# Reading a minibinder interface on a Cellulomonas DUF6318 protein

The starting design was a 63-residue minibinder that lay with its second helix and flanking loops against its target, a DUF6318 domain-containing protein from Cellulomonas. All structures and binding effects described here came from computation rather than measurement.

Target sequence: MTSGPDQDVTVAPTPPAALDGPATADNAMLVGKYFIQLIPYVIATGETAQWDALSGPDCKFCASARELGLEVATEGQRVTGGAIDVGFGHASEAEEEGVFSASIDYVEHPSQRIAADGTVLKDYPEATTARAHLELRWAEGSWKILGASSDDLGSA

Starting binder sequence: SLYDELLQILKDAGVDTSKYASGQSKLIRNFIPESISGSDWDKLSDEQKKEVEELAKEIKKEP

Folding the sequences together gives this model.
Amino acid sequence: MTSGPDQDVTVAPTPPAALDGPATADNAMLVGKYFIQLIPYVIATGETAQWDALSGPDCKFCASARELGLEVATEGQRVTGGAIDVGFGHASEAEEEGVFSASIDYVEHPSQRIAADGTVLKDYPEATTARAHLELRWAEGSWKILGASSDDLGSA
Amino acid sequence: SLYDELLQILKDAGVDTSKYASGQSKLIRNFIPESISGSDWDKLSDEQKKEVEELAKEIKKEP
């Protein structure tokens, strides 16, 4: 997968080997990076299969991003731009067995979401730097995202 | 702004809002309150949660 502001977000990110385990902090971080790269893909395409495979049943962020991707697809909207470059990441074991916390820096590139009639619904004209915080669980041979939040680090 | 009002509700509940401060990230703005951590969210009263949810709906309507 190439990176940068011109990356085509409609091309699915490559699933990493870390999806198959084992349950280590390094693999949790790699799965987290993959999940963050899926965000622009699911919103731009409405393709939910890979997203649903990672979404934990109580992950509100996961459900909300899914709903936006479906809205874009079903209402004939389109997305321009919106690539995400992941940077430094780190994960550690949480208190609960099989659970990990990951912190991953990323850059959001400029984007627009545009209605079928050409109306600009959202316009994000500046690249921004942020930090994702993910909780992940390895159980029964797979990873699930339990929750996601983001810190704003300002304009890139 | 509506986002500043939302941040003030979080501050009133005891949340450290430095993590959400500028709202320049499109991920934060598209997915608030869902992107607020569960531990921060749990500091809000039911009334505060309702206020944040209503503000978030209006923020998401902004271009």

On binder helix 2, Leu27 rested against target Ile39, Tyr106 and Glu108, while Phe31 sat among target Ile43, Phe61, Ser64, Ala65 and Leu68. The backbone of binder Lys19 paired with that of target Asp152, and the binder's C-terminal backbone hydrogen-bonded to target Lys122.

Each step modified the baseline, the best design so far, and only improvements were carried forward.

## 1. Binder position 28

With glutamine in place of Ile28, the predicted interaction suffered. Isoleucine had lain against target Asp152 from helix 2. The variant could not be placed reliably, so lost nonpolar packing was only a possible explanation.

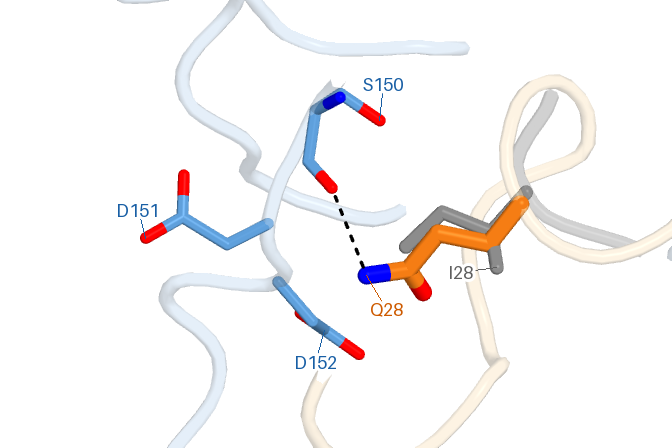
Glutamine (orange) in place of binder Ile28 (gray), near target Ser150, Asp151 and Asp152 (blue). These views use one predicted model apiece and draw its polar contacts as dashes; a bond that most other predictions lack is treated as absent in the text.

## 2. Binder positions 20, 34 and 63

With phenylalanine in place of Tyr20, isoleucine in place of Glu34 and glutamate in place of Pro63, the modelled variant performed far worse than the baseline. Of these loop residues, only Glu34 had made substantial contact, with target Lys60 and Ser64. No dependable complex emerged; removing an acid beside a lysine may have contributed.

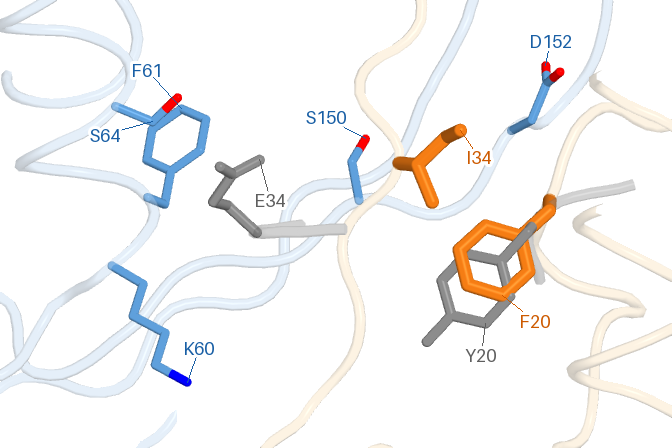
Binder Ile34 and Phe20 overlaid on the earlier pose, near target Lys60, Ser64 and Ser150.

## 3. Binder positions 24, 28 and 35

Lysine in place of Gln24, glutamine in place of Ile28 and valine in place of Ser35 greatly enhanced predicted affinity. Loop residue 24 exchanged a hydrogen bond to target Ser155 for a salt bridge with target Glu126. Gln28 hydrogen-bonded to the backbone of target Ser150. Where serine had only grazed the surface, loop residue Val35 met target Phe61 and Ser149 and paired backbones with Ser150, consistent with valine's preference for extended conformations.

All three entered the baseline. Since Gln28 alone had been unfavorable, the gain probably depended on one or both companions.

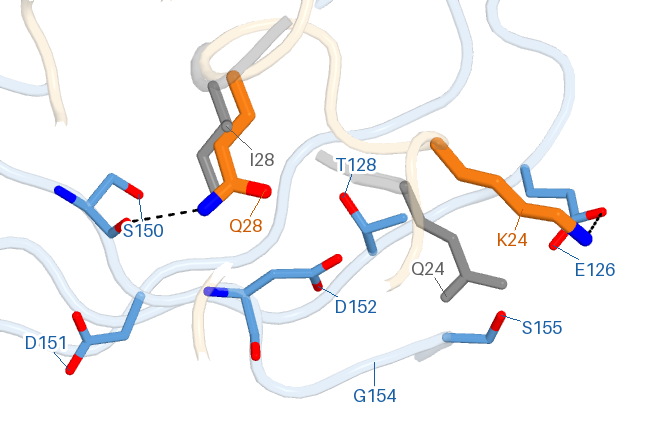
Binder Lys24 and Gln28, with target Glu126, Ser150, Asp152 and Ser155.

## 4. Binder positions 23, 26 and 30

For asparagine in place of Gly23, glutamine in place of Lys26 and leucine in place of Asn30, the computed change in binding was a large decrease. Gln26 preserved lysine's contacts with target Glu108 and Tyr124. Leu30 touched that tyrosine but lost the hydrogen bond to it, and Asn23 gave up glycine's faint contact with target Asp152. The loop may also have needed glycine's flexibility.

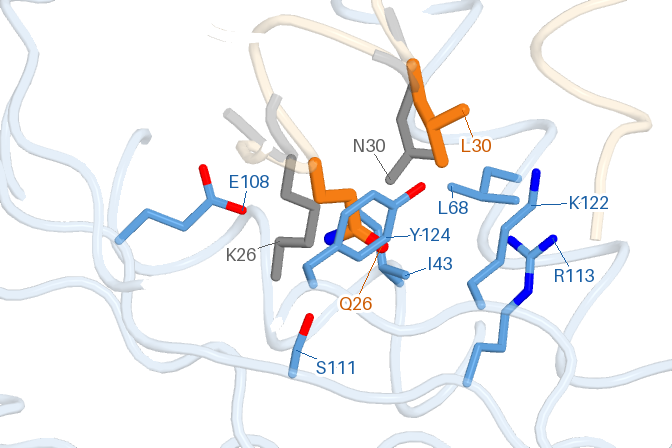
Binder Gln26 and Leu30, with target Leu68, Glu108 and Tyr124.

## 5. Binder positions 19 and 30

Arginine in place of Lys19 and tryptophan in place of Asn30 seemed to diminish predicted affinity sharply. Arg19 kept its backbone pairing and added a salt bridge to target Asp151 and a hydrogen bond to Ser149. Trp30 still hydrogen-bonded to target Tyr124 and also reached Ile43, Leu68 and Val79. These richer contacts did not explain the loss.

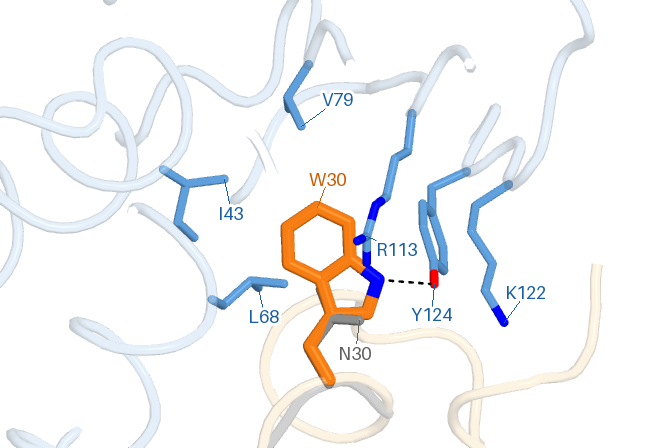
Tryptophan in place of binder Asn30, with target Ile43, Leu68, Val79 and Tyr124.

## 6. Binder positions 23 and 26

The mutant with arginine in place of Gly23 and valine in place of Lys26 was expected to bind far less avidly than the baseline. Its placement was uncertain. Lys26 had leaned on target Tyr124, and a short, beta-branched valine might suit both that contact and helix 2 poorly. As in step 4, however, the loop glycine was also lost.

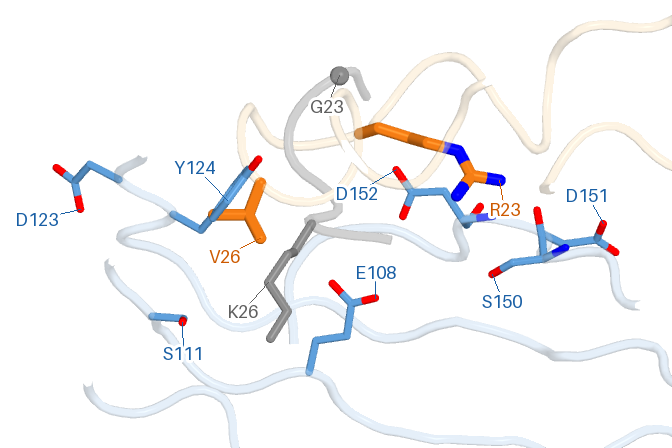
Binder Val26 and Arg23 overlaid on the earlier pose, near target Glu108, Tyr124 and Asp152.

## 7. Binder positions 22, 34 and 35

With asparagine in place of Ser22, arginine in place of Glu34 and histidine in place of Val35, the modelled interaction suffered badly. No trustworthy arrangement was found. Ser22 had hydrogen-bonded to target Asp152, Glu34 to target Ser64 and Val35 to target Ser150. All three loop contacts were at risk, and arginine may have been repelled by target Lys60.

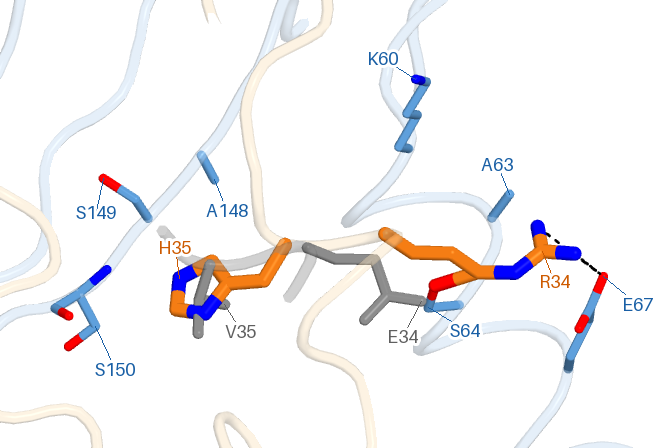
Binder Arg34 and His35, with target Lys60, Ser64 and Ser150.

## 8. Binder position 26

With phenylalanine in place of Lys26, the variant performed better than the baseline in the prediction. Residue 26 retained its backbone hydrogen bond to target Glu108 and its contact with Tyr124, while the ring reached target Ile43, Leu68 and Val79. Covering this hydrophobic patch apparently outweighed losses elsewhere, including binder Gln28's bond to target Ser150. Phe26 was kept.

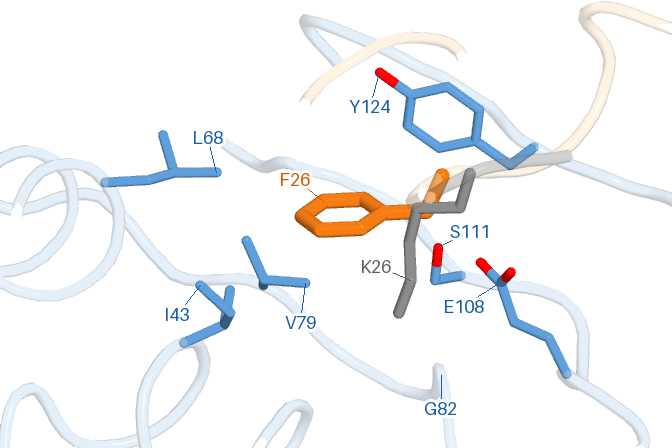
Phenylalanine in place of binder Lys26, with target Ile43, Leu68, Val79 and Tyr124.

## 9. Binder position 34

Aspartate in place of Glu34 was roughly neutral for predicted affinity. The shorter acid still touched target Lys60 and Phe61 and hydrogen-bonded to Ser64, suggesting that either length served. The baseline retained glutamate.

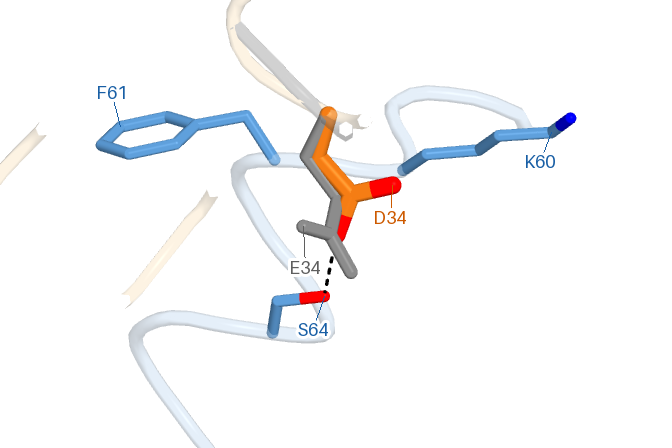
Aspartate in place of binder Glu34, with target Lys60, Phe61 and Ser64.

## 10. Binder positions 22, 27 and 31

Leucine in place of Ser22, tryptophan in place of Leu27 and isoleucine in place of Phe31 brought a steep decrease in computed binding. The complex was too uncertain to interpret. Leucine could not reproduce serine's side-chain bond to target Asp152, tryptophan may have crowded target Tyr106, and isoleucine offered no ring to target Phe61. Any of these could have mattered.

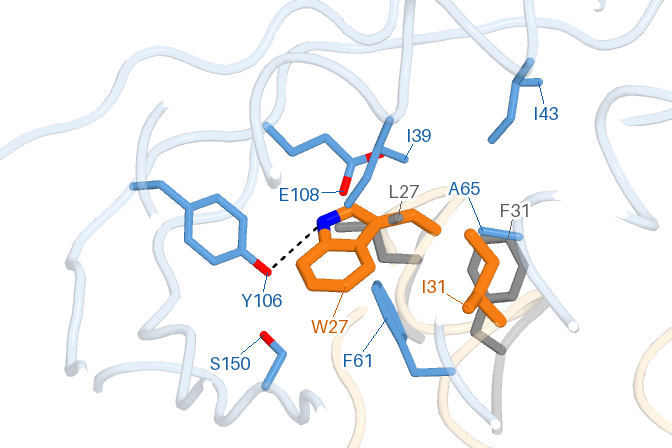
Binder Trp27 and Ile31, with target Ile39, Phe61 and Tyr106.

## 11. Binder positions 27 and 30

Valine in place of Leu27 and methionine in place of Asn30 appeared to enhance modelled affinity. The smaller Val27 left target Tyr106 but stayed against Glu108. Met30 traded a hydrogen bond to target Tyr124 for packing across Ile43, Leu68 and Tyr124, a surface plausibly suited to a flexible, nonpolar chain. Meanwhile, binder Phe26 shifted from target Ile43 and Leu68 toward Gly82, Ile84 and Glu108. Both substitutions were kept, their separate contributions unknown.

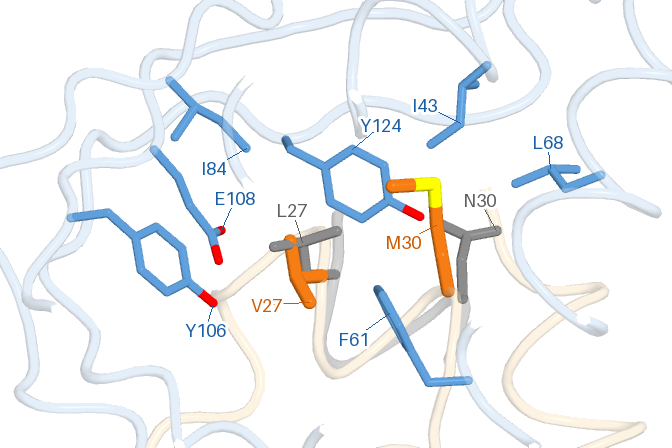
Binder Val27 and Met30, with target Ile43, Leu68, Glu108 and Tyr124.

## 12. Binder position 3

The mutant with tryptophan in place of Tyr3 was expected to bind more avidly than the baseline. Neither residue, on helix 1, made lasting contact with the target. Elsewhere, binder Ser25 gained contact with target Asp152 and binder Phe26 with target Ser111, but these shifts gave no clear explanation. Trp3 was carried forward.

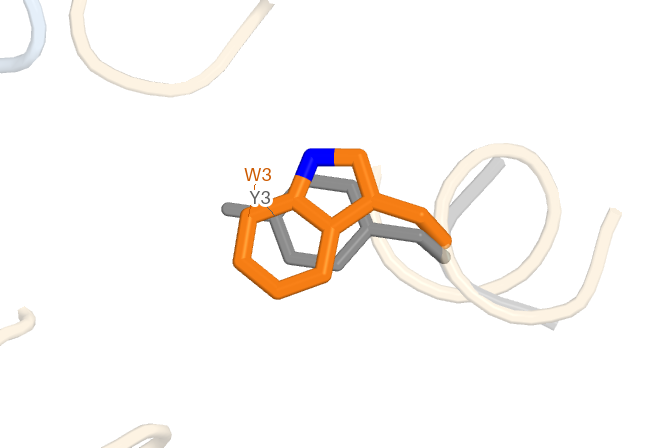
Tryptophan in place of binder Tyr3, with no target residue near enough to draw.

## 13. Binder positions 31, 35 and 59

With histidine in place of Phe31, asparagine in place of Val35 and aspartate in place of Ile59, the predicted interaction suffered severely. The variant had no reliable placement. Phe31 and Val35 had both touched target Phe61, where polar replacements might pack poorly. Ile59 had bonded to target Lys122 through its backbone, which aspartate could have displaced by unsettling helix 4.

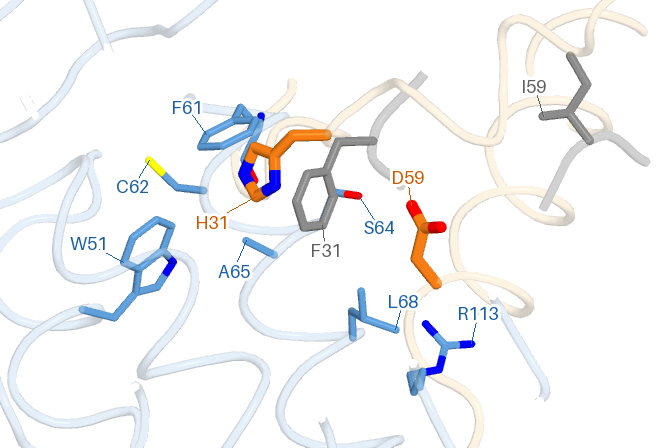
Binder His31 and Asp59 overlaid on the earlier pose, near target Phe61, Leu68 and Arg113.

## 14. Binder position 31

With tyrosine in place of Phe31, the modelled variant fared far worse than the baseline. Phenylalanine had nestled among target Ile43, Phe61, Ser64, Ala65 and Leu68, and a single added hydroxyl left no convincing complex. This largely nonpolar pocket probably lacked room or a hydrogen-bond partner for it.

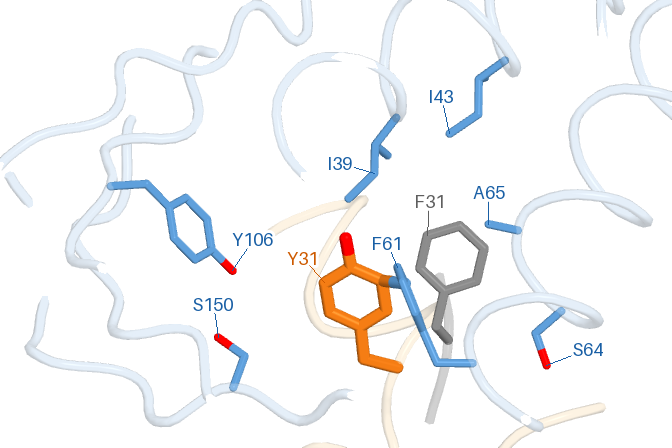
Tyrosine in place of binder Phe31, with target Ile43, Phe61, Ser64 and Ala65.

## 15. Binder positions 28, 30 and 35

Threonine in place of Gln28, asparagine in place of Met30 and leucine in place of Val35 reduced predicted affinity. Thr28 bonded to target Asp152 instead of Ser150, Asn30 recovered its bond to target Tyr124, and Leu35 spread along target Ala148 to Ser150. Binder Phe26 moved back from target Gly82 and Ile84 toward Ile43 and Leu68. Partly undoing the packing from step 11 may have been costly.

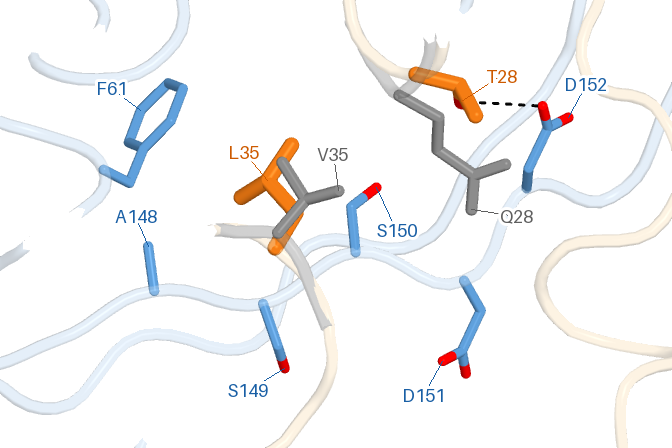
Binder Leu35 and Thr28, with target Phe61, Ala148, Ser150 and Asp152.

## 16. Binder position 27

For phenylalanine in place of Val27, computed binding decreased. The ring reached target Ile39, Ile84 and Tyr106, but the backbone hydrogen bond that valine made to target Glu108 in this baseline disappeared. Binder Val35 also left target Phe61. The extra bulk may have nudged helix 2 out of position.

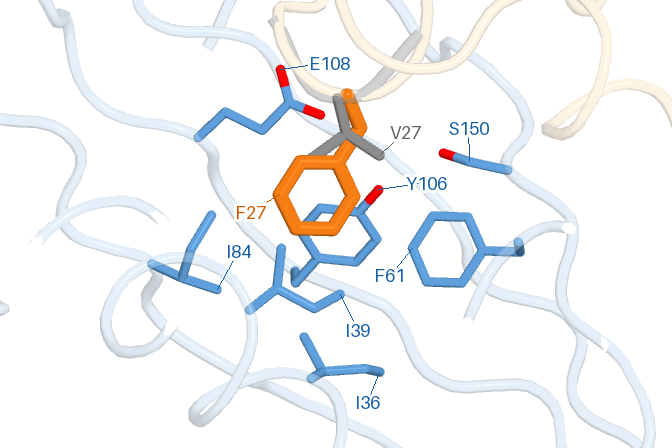
Phenylalanine in place of binder Val27, with target Ile39, Ile84, Tyr106 and Glu108.

## 17. Binder positions 59 and 63

Lysine in place of both Ile59 and Pro63 seemed to diminish modelled affinity greatly. Ile59 had made a backbone bond to target Lys122, which the terminal proline only brushed. With no credible bound structure, repulsion from that lysine and disruption of helix 4 both remained conjectures.

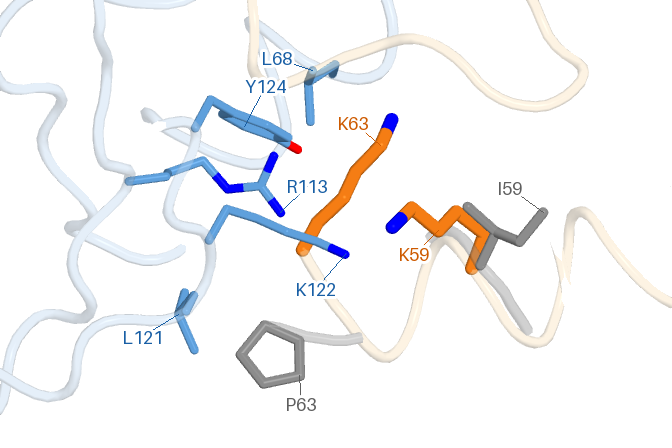
Binder Lys59 and Lys63 overlaid on the earlier pose, near target Arg113, Leu121 and Lys122.

## The resulting design and the target's preferences

The best design was the baseline from step 12, carrying Trp3, Lys24, Phe26, Val27, Gln28, Met30 and Val35. It was predicted to bind far better than the start, with a confidently modelled interface.

Final binder sequence: SLWDELLQILKDAGVDTSKYASGKSFVQRMFIPEVISGSDWDKLSDEQKKEVEELAKEIKKEP

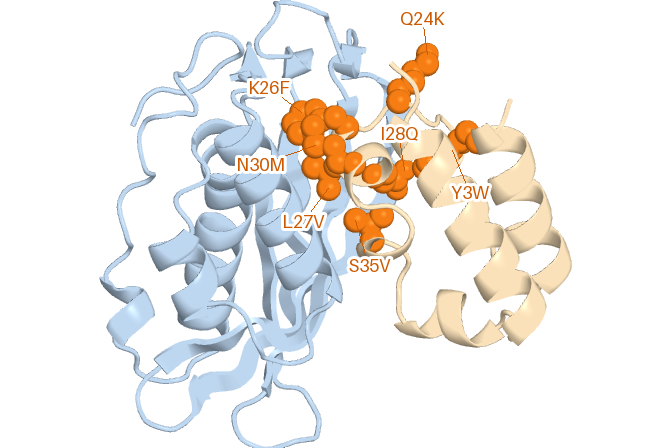
The final complex, with the target pale blue, the binder pale orange and side chains changed from the start as orange spheres.

The predictions favored a hydrophobic face on binder helix 2. Single substitutions supported phenylalanine at 26 beside target Tyr124, phenylalanine at 31 beside target Phe61, and compact valine over phenylalanine at 27. Flexible methionine at 30 had support only in combination, and tryptophan at 3 helped without steady target contact.

Around that face, the favored binder placed an acid at 34 near target Lys60. As a group, lysine at 24 facing target Glu126, glutamine at 28 and valine at 35, the last two bonding to target Ser150, were also preferred. Binder Lys19 and Ser22 held target Asp152, while the backbones of binder residues 59, 60 and 62 held target Lys122.

The predictions argued against a hydroxyl on ring 31 and aromatic bulk at 27. Less certainly, because those substitutions came in groups, they disfavored replacing binder Ser22 or Gly23, removing the acid at 34, or putting a charge at 59. Additional contacts alone were no assurance of better predicted binding.